Designing a Helical Minibinder Against an Lrp/AsnC Family Transcriptional Regulator

The target is an Lrp/AsnC family transcriptional regulator from the TACK group, and the chain used here may be only one domain of it.
Target sequence: MVDVVNAVILIKAVPTKQDELINKIKATENVKKVYPCYGRFDIVAFIEVPDVKEVSLLSLKINSMEGVRSTETLIEA
Starting binder: SVARAINFLKRVVRRLAIDNGLNPDELLPKFSARLEEEIEKNGAKSSREIMEVGWDVIAEVMEEGEAAKAAAAQ

Backbone model:
């Protein structure tokens, strides 16, 4: 039995929404840690979920948040 | 597996370094050394425990790299 799936979601955000989004993403289930960054992406979210399907669902949820422009995901494999 | 967890953490460090204009060849050795130290300090044995420690180490190493880059720009 596989314990969990680990992933990182990289988030590009509207600058005026970055702090609001960090707080909202921190409060999201299965998000373990949120880190601001100031390069190609604006927010990094560290994810722990029971299976890979849950990574996709979480990515869709984050992409639906106001101020999120795009996301990219790295999955532990 | 522990090896898979460590490899993934390194993959994340490399990607974040490149995306933020930092040198992954400088950050990866620092990350590896700090991770090993924190694993021993915390007694982390399972891949899940190593991942928990690893997220914190990534955040720390990235923050230090960004601070060093900002200082060098002076």
């Amino acid at each position: 039995m596989v314990d969990v799936v680990n992933a990182v979601i990289l988030i590009k955000a509207v600058p005026t929404k970055q702090d609001e989004l960090i707080n909202k993403i921190k409060a999201t289930e299965n998000v373990k840690k949120v880190y601001p960054c100031y390069g190609r992406f604006d927010i990094v979210a560290f994810i722990e979920v029971p299976d890979v399907k849950e990574v996709s669902l979480l990515s869709l949820k984050i992409n639906s948040m106001e101020g999120v422009r795009s996301t990219e995901t790295l999955i532990e494999a | 597996s522990v090896a898979r967890a460590i490899n993934f953490l390194k993959r994340v460090v490399r990607r974040l370094a490149i995306d933020n204009g930092l040198n992954p060849d400088e950050l990866l050795p620092k990350f590896s050394a700090r991770l090993e130290e924190e694993i021993e300090k915390n007694g982390a044995k399972s891949s899940r425990e190593i991942m928990e420690v690893g997220w914190d180490v990534i955040a720390e190493v990235m923050e230090e790299g960004e601070a060093a880059k900002a200082a060098a720009a002076q």
Every structure and every binding outcome described below comes from computer prediction; nothing has been measured in the laboratory.

The first mutant carries D19A + E52S + W55Q + A59M. What is predicted to happen to binding with these swaps is that it goes up, and by a large margin. In helix 1, binder D19 pairs with target R40 through a salt bridge and a backbone hydrogen bond; A19 gives up both and simply rests against R40 and F41. In helix 3, E52 has a salt bridge with target K32 but sits near the like charge of E48, while S52 hydrogen-bonds to K33 through both its backbone and its side chain. W55 covers V8 and F46, and Q55 keeps only F46. A59 touches Y35 alone, whereas M59 reaches Y35, V44 and F46. A likely contributor is the longer, nonpolar methionine, which covers more of a greasy patch, though the swaps come together and none can be credited alone. All of them enter the running best.

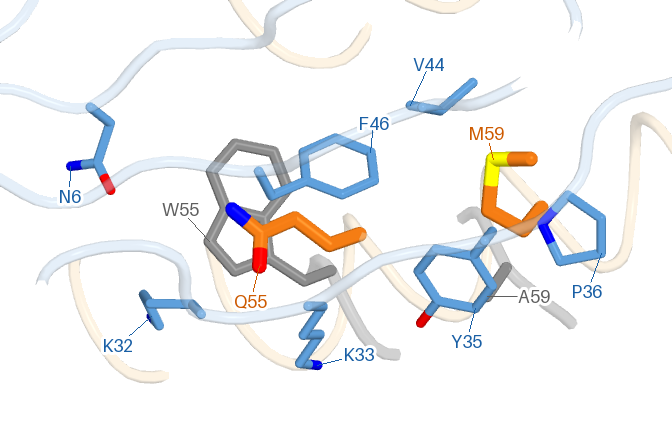
Close-up of W55Q and A59M, with the old side chains in gray, the new ones in orange and target residues N6, K32, K33, Y35, P36, V44 and F46 in blue. These views use one predicted model apiece and draw its polar contacts as dashes; the text goes by what most predictions agree on, which may be fewer bonds.

The next mutant is D56Q + M59Y, both in helix 3. The thing to know about this pair is that it is predicted to weaken the interaction with the target, severely. In the running best, binder D56 forms a salt bridge with target K33 and a hydrogen bond to Y35; Q56 keeps only the hydrogen bond. M59 lies across Y35, V44 and F46, and Y59 retains Y35 alone. Glutamine has no charge to offer the lysine, which probably costs something, but the loss of nonpolar cover at 59 happens at the same time and the two cannot be separated. The running best keeps D56 and M59.

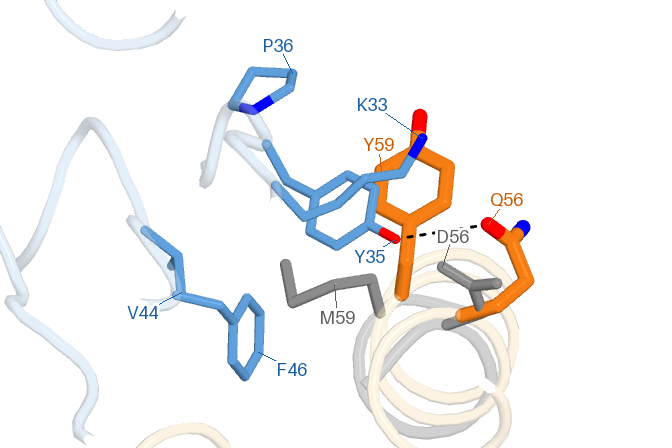
Close-up of M59Y and D56Q, with target residues K33, Y35, P36, V44 and F46.

V12T + N20A changes two positions in helix 1. For binding to the target, this mutant is predicted to be beneficial, a plain gain rather than a large one. The direct contacts hardly account for it. Binder T12 lies against target V8 just as V12 does, and A20 grazes Y38 and G39 where N20 also grazes C37 and R40. Nearby, A19 exchanges its side-chain contact with R40 for a backbone hydrogen bond to the same residue, and binder E66 in helix 3 comes to rest on Y38. These shifts may help, but they are small. T12 and A20 join the running best.

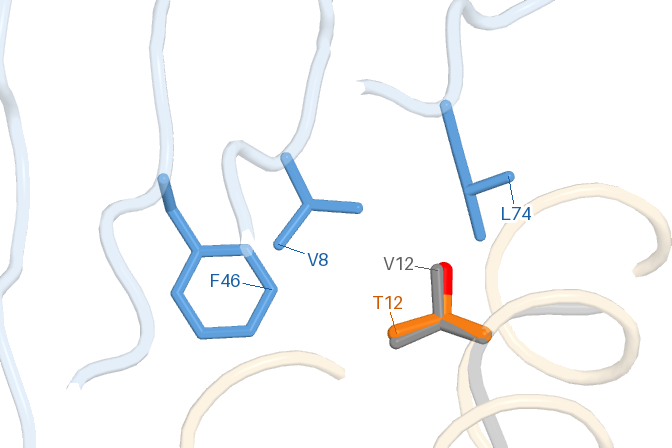
Close-up of V12T, with target residues V8, F46 and L74.

Helix 1 is also the site of A5E + A20I. The binder is altered by these swaps. Its predicted grip on the target is thereby loosened, and by a wide margin. Binder A5 only skims target E76, but E5 puts a negative charge beside that negatively charged residue, and this repulsion is a plausible part of the cost. I20 grazes C37 as well as the Y38 and G39 that A20 already brushes, so its greater bulk earns little new contact. Elsewhere, binder L16 loses its hold on V44. The running best retains alanine at both positions.

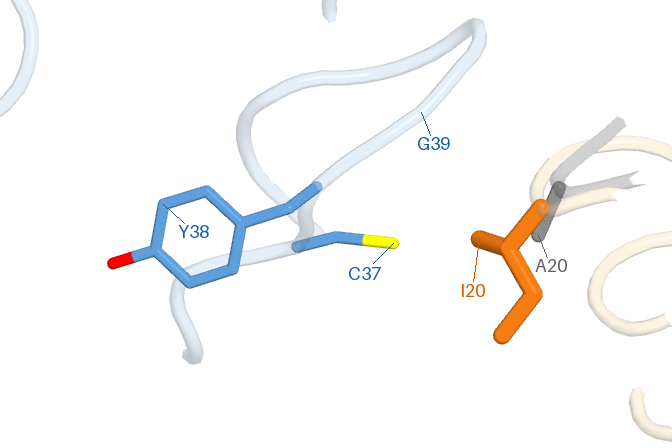
Close-up of A20I, with target residues C37, Y38 and G39.

The mutant R15P + A20Y + Q55A + D56E spans helices 1 and 3. What is predicted to happen to binding with it is that it goes down, a long way. Binder R15 forms a salt bridge with target E72 and also lies along F41 and L74, despite the like charge of R40 nearby; P15 keeps only L74. Y20 settles on C37, A55 touches Y35 as well as F46, and E56 preserves the salt bridge with K33 but not the hydrogen bond to Y35. Farther off, R4 loses A77, M59 loses F46 and E66 loses Y38. Removing the positive charge that faces E72 is a likely part of the harm, though four swaps share the result. None is carried forward.

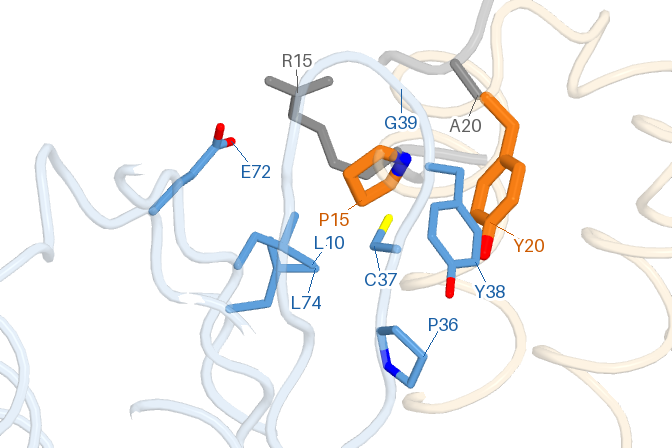
Close-up of R15P and A20Y, with target residues L10, P36, C37, Y38, G39, E72 and L74.

Next comes R4E + R15L + A19Q + M59I. The thing to know about this mutant is that it is predicted to weaken the interaction with the target, again by a large amount. Binder R4 rests on target E76 and A77, while E4 merely skims E76. L15 gains L10 and keeps L74 but forfeits F41 and the salt bridge with E72. Q19 still touches F41 but lacks the backbone hydrogen bond to R40, and I59 covers Y35 and F46 without V44. R11 also shifts, trading its hydrogen bond to the backbone of I75 for contact with L74. At position 4 the charge is reversed beside an acidic residue, which probably hurts, but the shares of blame stay unknown. The running best is unchanged.

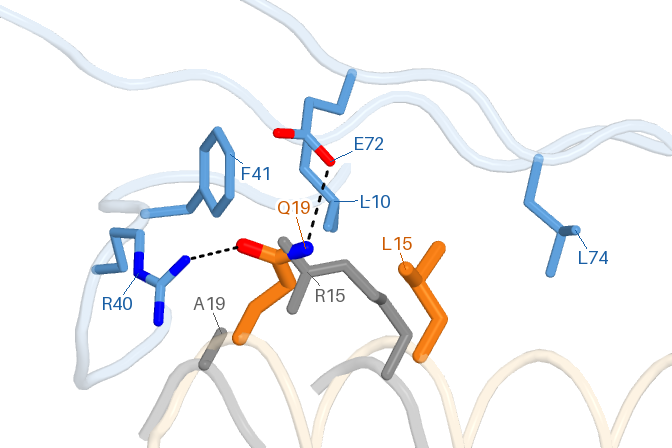
Close-up of R15L and A19Q, with target residues L10, R40, F41, E72 and L74.

E63K + E66H works near the end of helix 3. For binding to the target, this mutant is predicted to be beneficial, again a plain gain. Binder E63 has no lasting contact with the target, whereas K63 lies against target Y38. Residue 66 touches Y38 both before and after the swap, as glutamate and then as histidine. The longer lysine side chain may add cover over the tyrosine ring, but the two swaps arrive together, so the gain belongs to the pair. K63 and H66 become part of the running best.

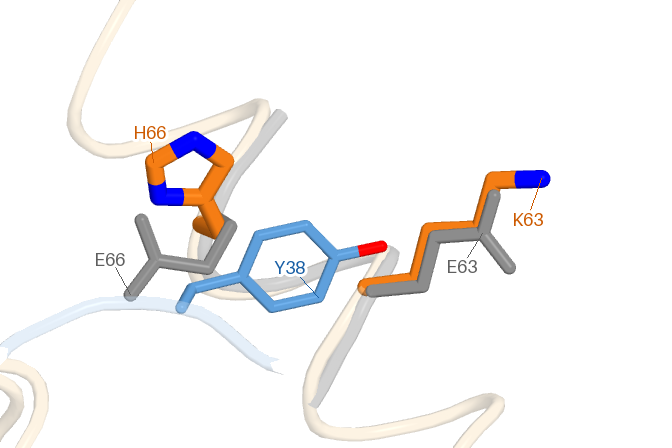
Close-up of E66H and E63K, with target residue Y38.

I18R + E40R places an arginine in helix 1 and another in helix 2. The binder is altered by both. Its predicted grip on the target is thereby kept about as it was. Neither binder position has a lasting contact with the target, before or after, so even a change from negative to positive charge at 40 has no partner to act on. The result says these sites tolerate the pair, not that arginine is preferred there. The running best keeps I18 and E40.

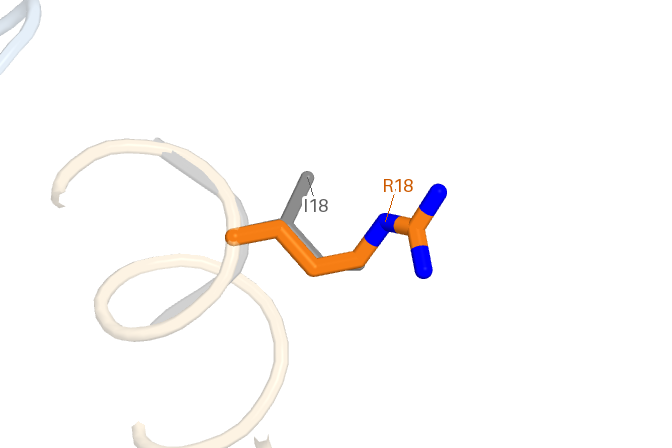
Close-up of I18R, with no target residue near enough to be drawn.

The mutant E38R + A67E pairs a swap in helix 2 with one in helix 3. What is predicted to happen to binding with it is that it stays put, or very nearly so. Binder residues 38 and 67 stand clear of the target in either form. One change appears elsewhere: R15 no longer lies against target E72, though their salt bridge remains. With the charge pair intact, that small shift seems to matter little. E38 and A67 stay in the running best.

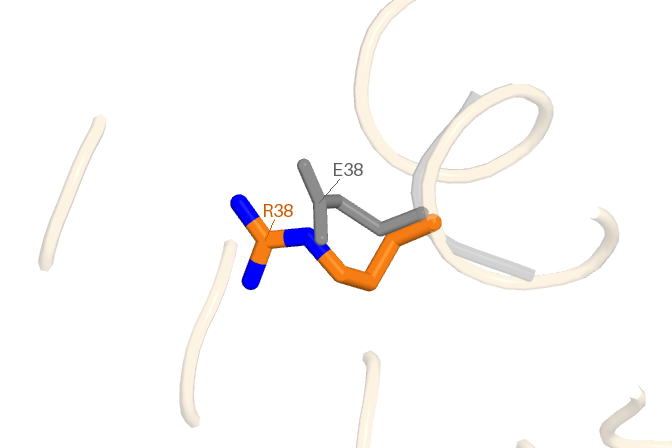
Close-up of E38R, with no target residue near enough to be drawn.

Q55L + H66L puts two greasy side chains on helix 3. The thing to know about this mutant is that it is predicted to weaken the interaction with the target, and strongly. The direct contacts do not explain why: binder L55 still covers target F46, and L66 still covers Y38. The visible losses lie around them. S52 drops its side-chain hydrogen bond to K33 while keeping the backbone one, M59 comes away from V44, and R15 loses its side contact with E72. T12 gains V8. Leucine cannot hydrogen-bond through its side chain as glutamine and histidine can, which may matter, but no contact shown proves it. The running best keeps Q55 and H66.

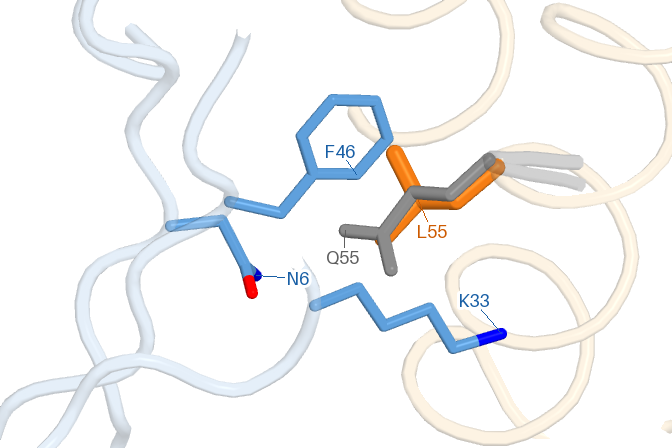
Close-up of Q55L, with target residues N6, K33 and F46.

A19W + M59Y introduces an aromatic residue in each of helices 1 and 3. For binding to the target, this mutant is predicted to be harmful, heavily so. Binder A19 has its backbone hydrogen bond to target R40 and rests on F41; W19 has neither and leans on L10 instead. Y59 holds Y35 and adds P36 but gives up V44 and F46, although neighboring I58 picks up F46. R11 loses its hydrogen bond to the backbone of I75, and R15 moves off F41 and away from R40. Tryptophan is probably too large for the place alanine occupies, though M59Y may share the cost. Neither swap is kept.

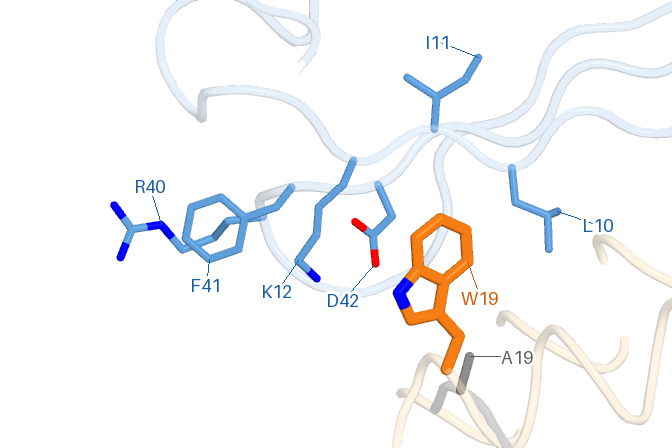
Close-up of A19W, with target residues L10, I11, K12, R40, F41 and D42.

The mutant F8Y + R15L + R48F + Q55F touches both interface helices. The binder is altered by all four. Its predicted grip on the target is thereby loosened, by a large margin. Binder F8 nestles among N6, A7, V8, L74, I75 and E76 of the target; Y8 keeps much of this, loses the side contact with V8 and I75, and gains hydrogen bonds to the backbone of A7 and V8. L15 rests on L10 and L74 but lacks the salt bridge with E72. F48 touches E48 without the salt bridge that R48 makes, and F55 covers F46 as Q55 does. R11, L16 and S52 also lose contacts, with the backbone of I75, with V44 and with K33 respectively. The loss of two charge pairs is a reasonable suspect, but the swaps are not separated. The running best stands.

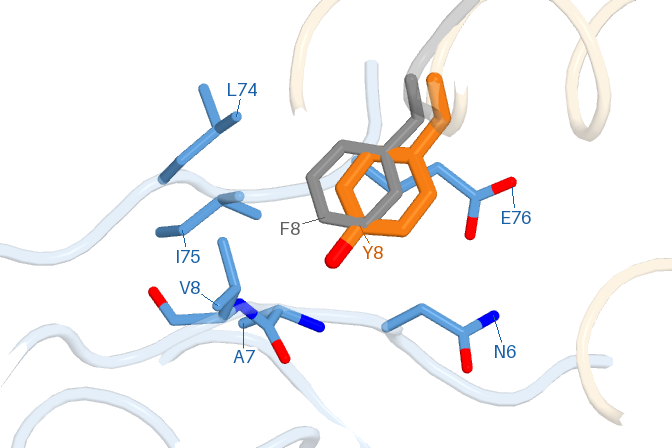
Close-up of F8Y, with target residues N6, A7, V8, L74, I75 and E76.

K10R + I39A alters helix 1 and helix 2. What is predicted to happen to binding with this mutant is that it stays put, to within a small difference. Binder positions 10 and 39 have no lasting contact with the target in either form, and K10R preserves the positive charge in any case. The one shift is that R48 comes near the like charge of target K32, with no clear penalty. The running best retains K10 and I39.

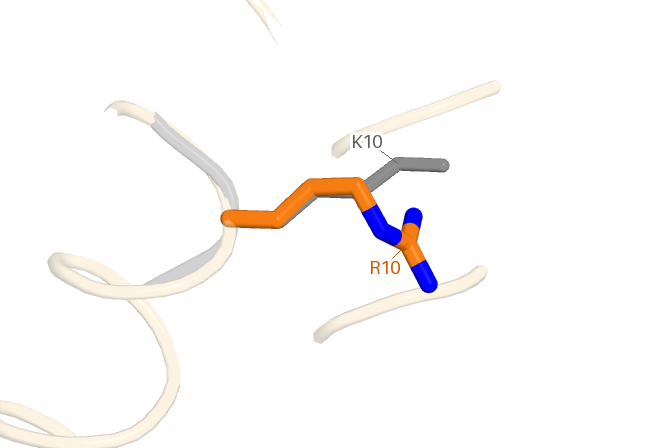
Close-up of K10R, with no target residue near enough to be drawn.

R4M + R11K + R15G + Q55E makes three swaps in helix 1 and one in helix 3. The thing to know about this mutant is that it is predicted to weaken the interaction with the target, plainly though not drastically. Binder M4 only skims target E76 and A77, K11 brushes I75 without the hydrogen bond to its backbone that R11 makes, and G15 touches nothing. Against this, E55 gains salt bridges with K32 and K33 while still covering F46, and T12 finds V8. The new charge pairs apparently do not repay what helix 1 gives up, though E55 on its own remains untested. None of the four is carried forward.

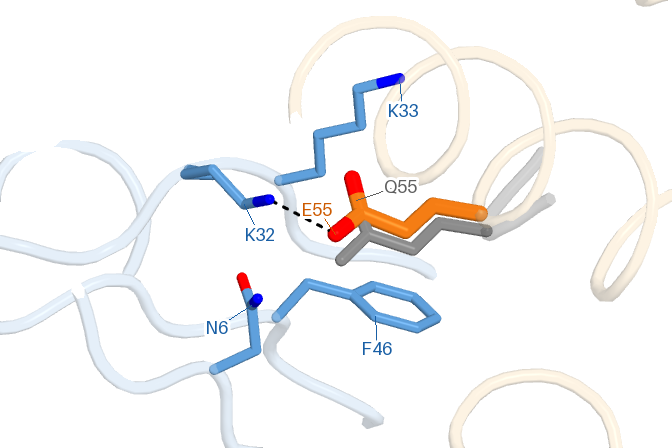
Close-up of Q55E, with target residues N6, K32, K33 and F46.

K30I + E38R sits wholly in helix 2. For binding to the target, this mutant is predicted to be inconsequential. Both swaps change the charge, one by removing a positive and the other by replacing a negative with a positive, yet neither binder residue has a lasting contact with the target in any form. With no partner close by, charge here probably has little to act on. The running best keeps K30 and E38.

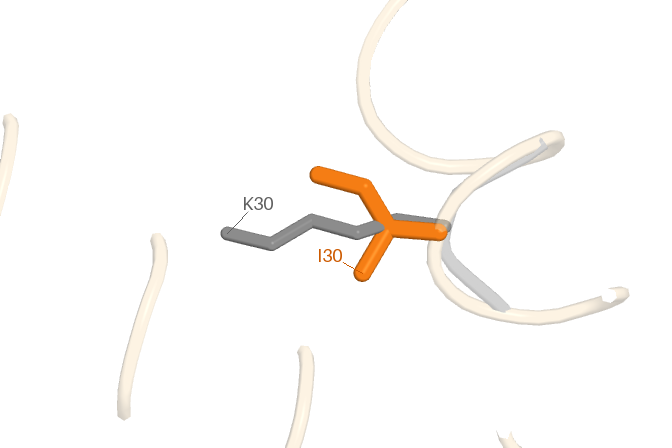
Close-up of K30I, with no target residue near enough to be drawn.

The mutant R15L + S52D + D56W + H66Y returns to the two contacting helices. The binder is altered by these swaps. Its predicted grip on the target is thereby loosened, a plain loss. L15 again exchanges the salt bridge with target E72 and the contact with F41 for a place on L10. D52 keeps the backbone hydrogen bond to K33 but not the side-chain one. W56 merely grazes K33 and Y35, where D56 has a salt bridge and a hydrogen bond. Y66 still covers Y38, but K63 no longer does. R11 trades the backbone of I75 for L74, L16 loses V44, and T12 gains V8. An uncharged tryptophan cannot replace the aspartate facing K33, which is a likely part of the loss. The running best is unchanged.

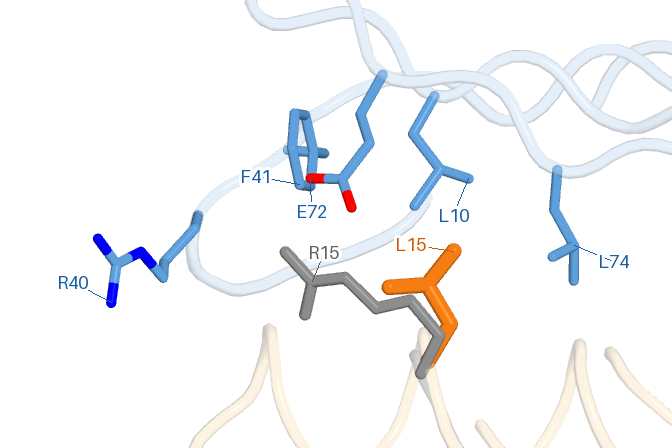
Close-up of R15L, with target residues L10, R40, F41, E72 and L74.

K30I + A73S combines a swap in helix 2 with one near the end of helix 3. What is predicted to happen to binding with it is that it stays put, give or take a little. Neither binder residue has a lasting contact with the target before or after, and no other contact shifts. Exchanging a charged residue for a greasy one, or adding a small polar group, therefore leaves the interface as it is. K30 and A73 remain.

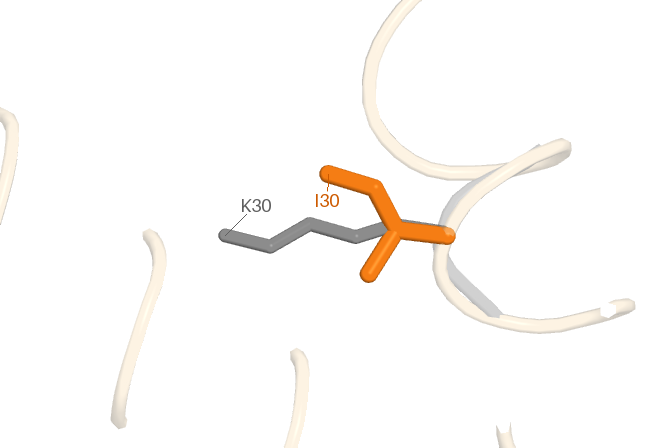
Close-up of K30I, with no target residue near enough to be drawn.

V13L + K30I changes helix 1 and helix 2. The thing to know about this mutant is that it is predicted to leave the interaction with the target essentially alone. Binder residues 13 and 30 stay out of lasting contact, and V13L merely replaces one nonpolar side chain with a slightly larger one. T12 comes to rest on target V8, but that addition brings no clear benefit. V13 and K30 stay.

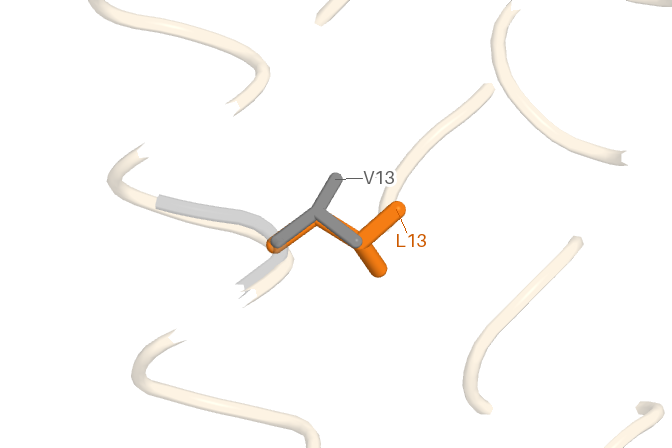
Close-up of V13L, with no target residue near enough to be drawn.

The overall best design is therefore the one that combines D19A, E52S, W55Q, A59M, V12T, N20A, E63K and E66H, and it is predicted to bind far better than the starting binder.
Final binder: SVARAINFLKRTVRRLAIAAGLNPDELLPKFSARLEEEIEKNGAKSSREIMSVGQDVIMEVMKEGHAAKAAAAQ

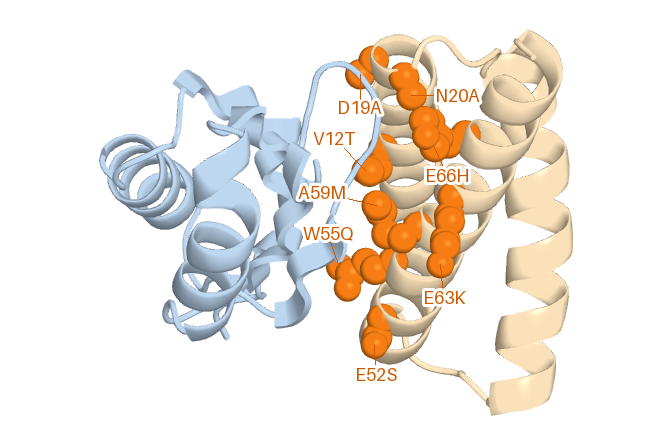
The whole final complex, with the target in pale blue, the binder in pale orange and the side chains that differ from the start as orange spheres.

What this target appears to want is a binder that lays two helices across its surface, with greasy contacts flanked by well-placed charges. In helix 1, the predictions favor the aromatic F8 among N6, A7, V8, L74, I75 and E76, and arginines at 4, 11 and 15: near E76 and A77, at the backbone of I75, and paired with E72. Every mutant that replaces R15 is predicted to be worse, whether with proline, leucine or glycine, though always alongside other swaps. A small residue is favored at 19, where alanine permits the backbone hydrogen bond to R40, and alanine also serves at 20.

In helix 3, the predictions favor methionine at 59 over Y35, V44 and F46; tyrosine and isoleucine there appear only in weaker mutants. They favor aspartate at 56 facing K33, serine at 52 beside the same lysine, glutamine at 55 over F46, and lysine and histidine at 63 and 66 around Y38. What to avoid is extra negative charge near E76, bulk at 19, and the loss of the charge pairs with E72 and K33. Because these swaps were always made in company, each preference is a well-supported suspicion rather than an isolated effect. Positions that never reach the target, such as 30 and 38, look free to vary as far as predicted binding goes.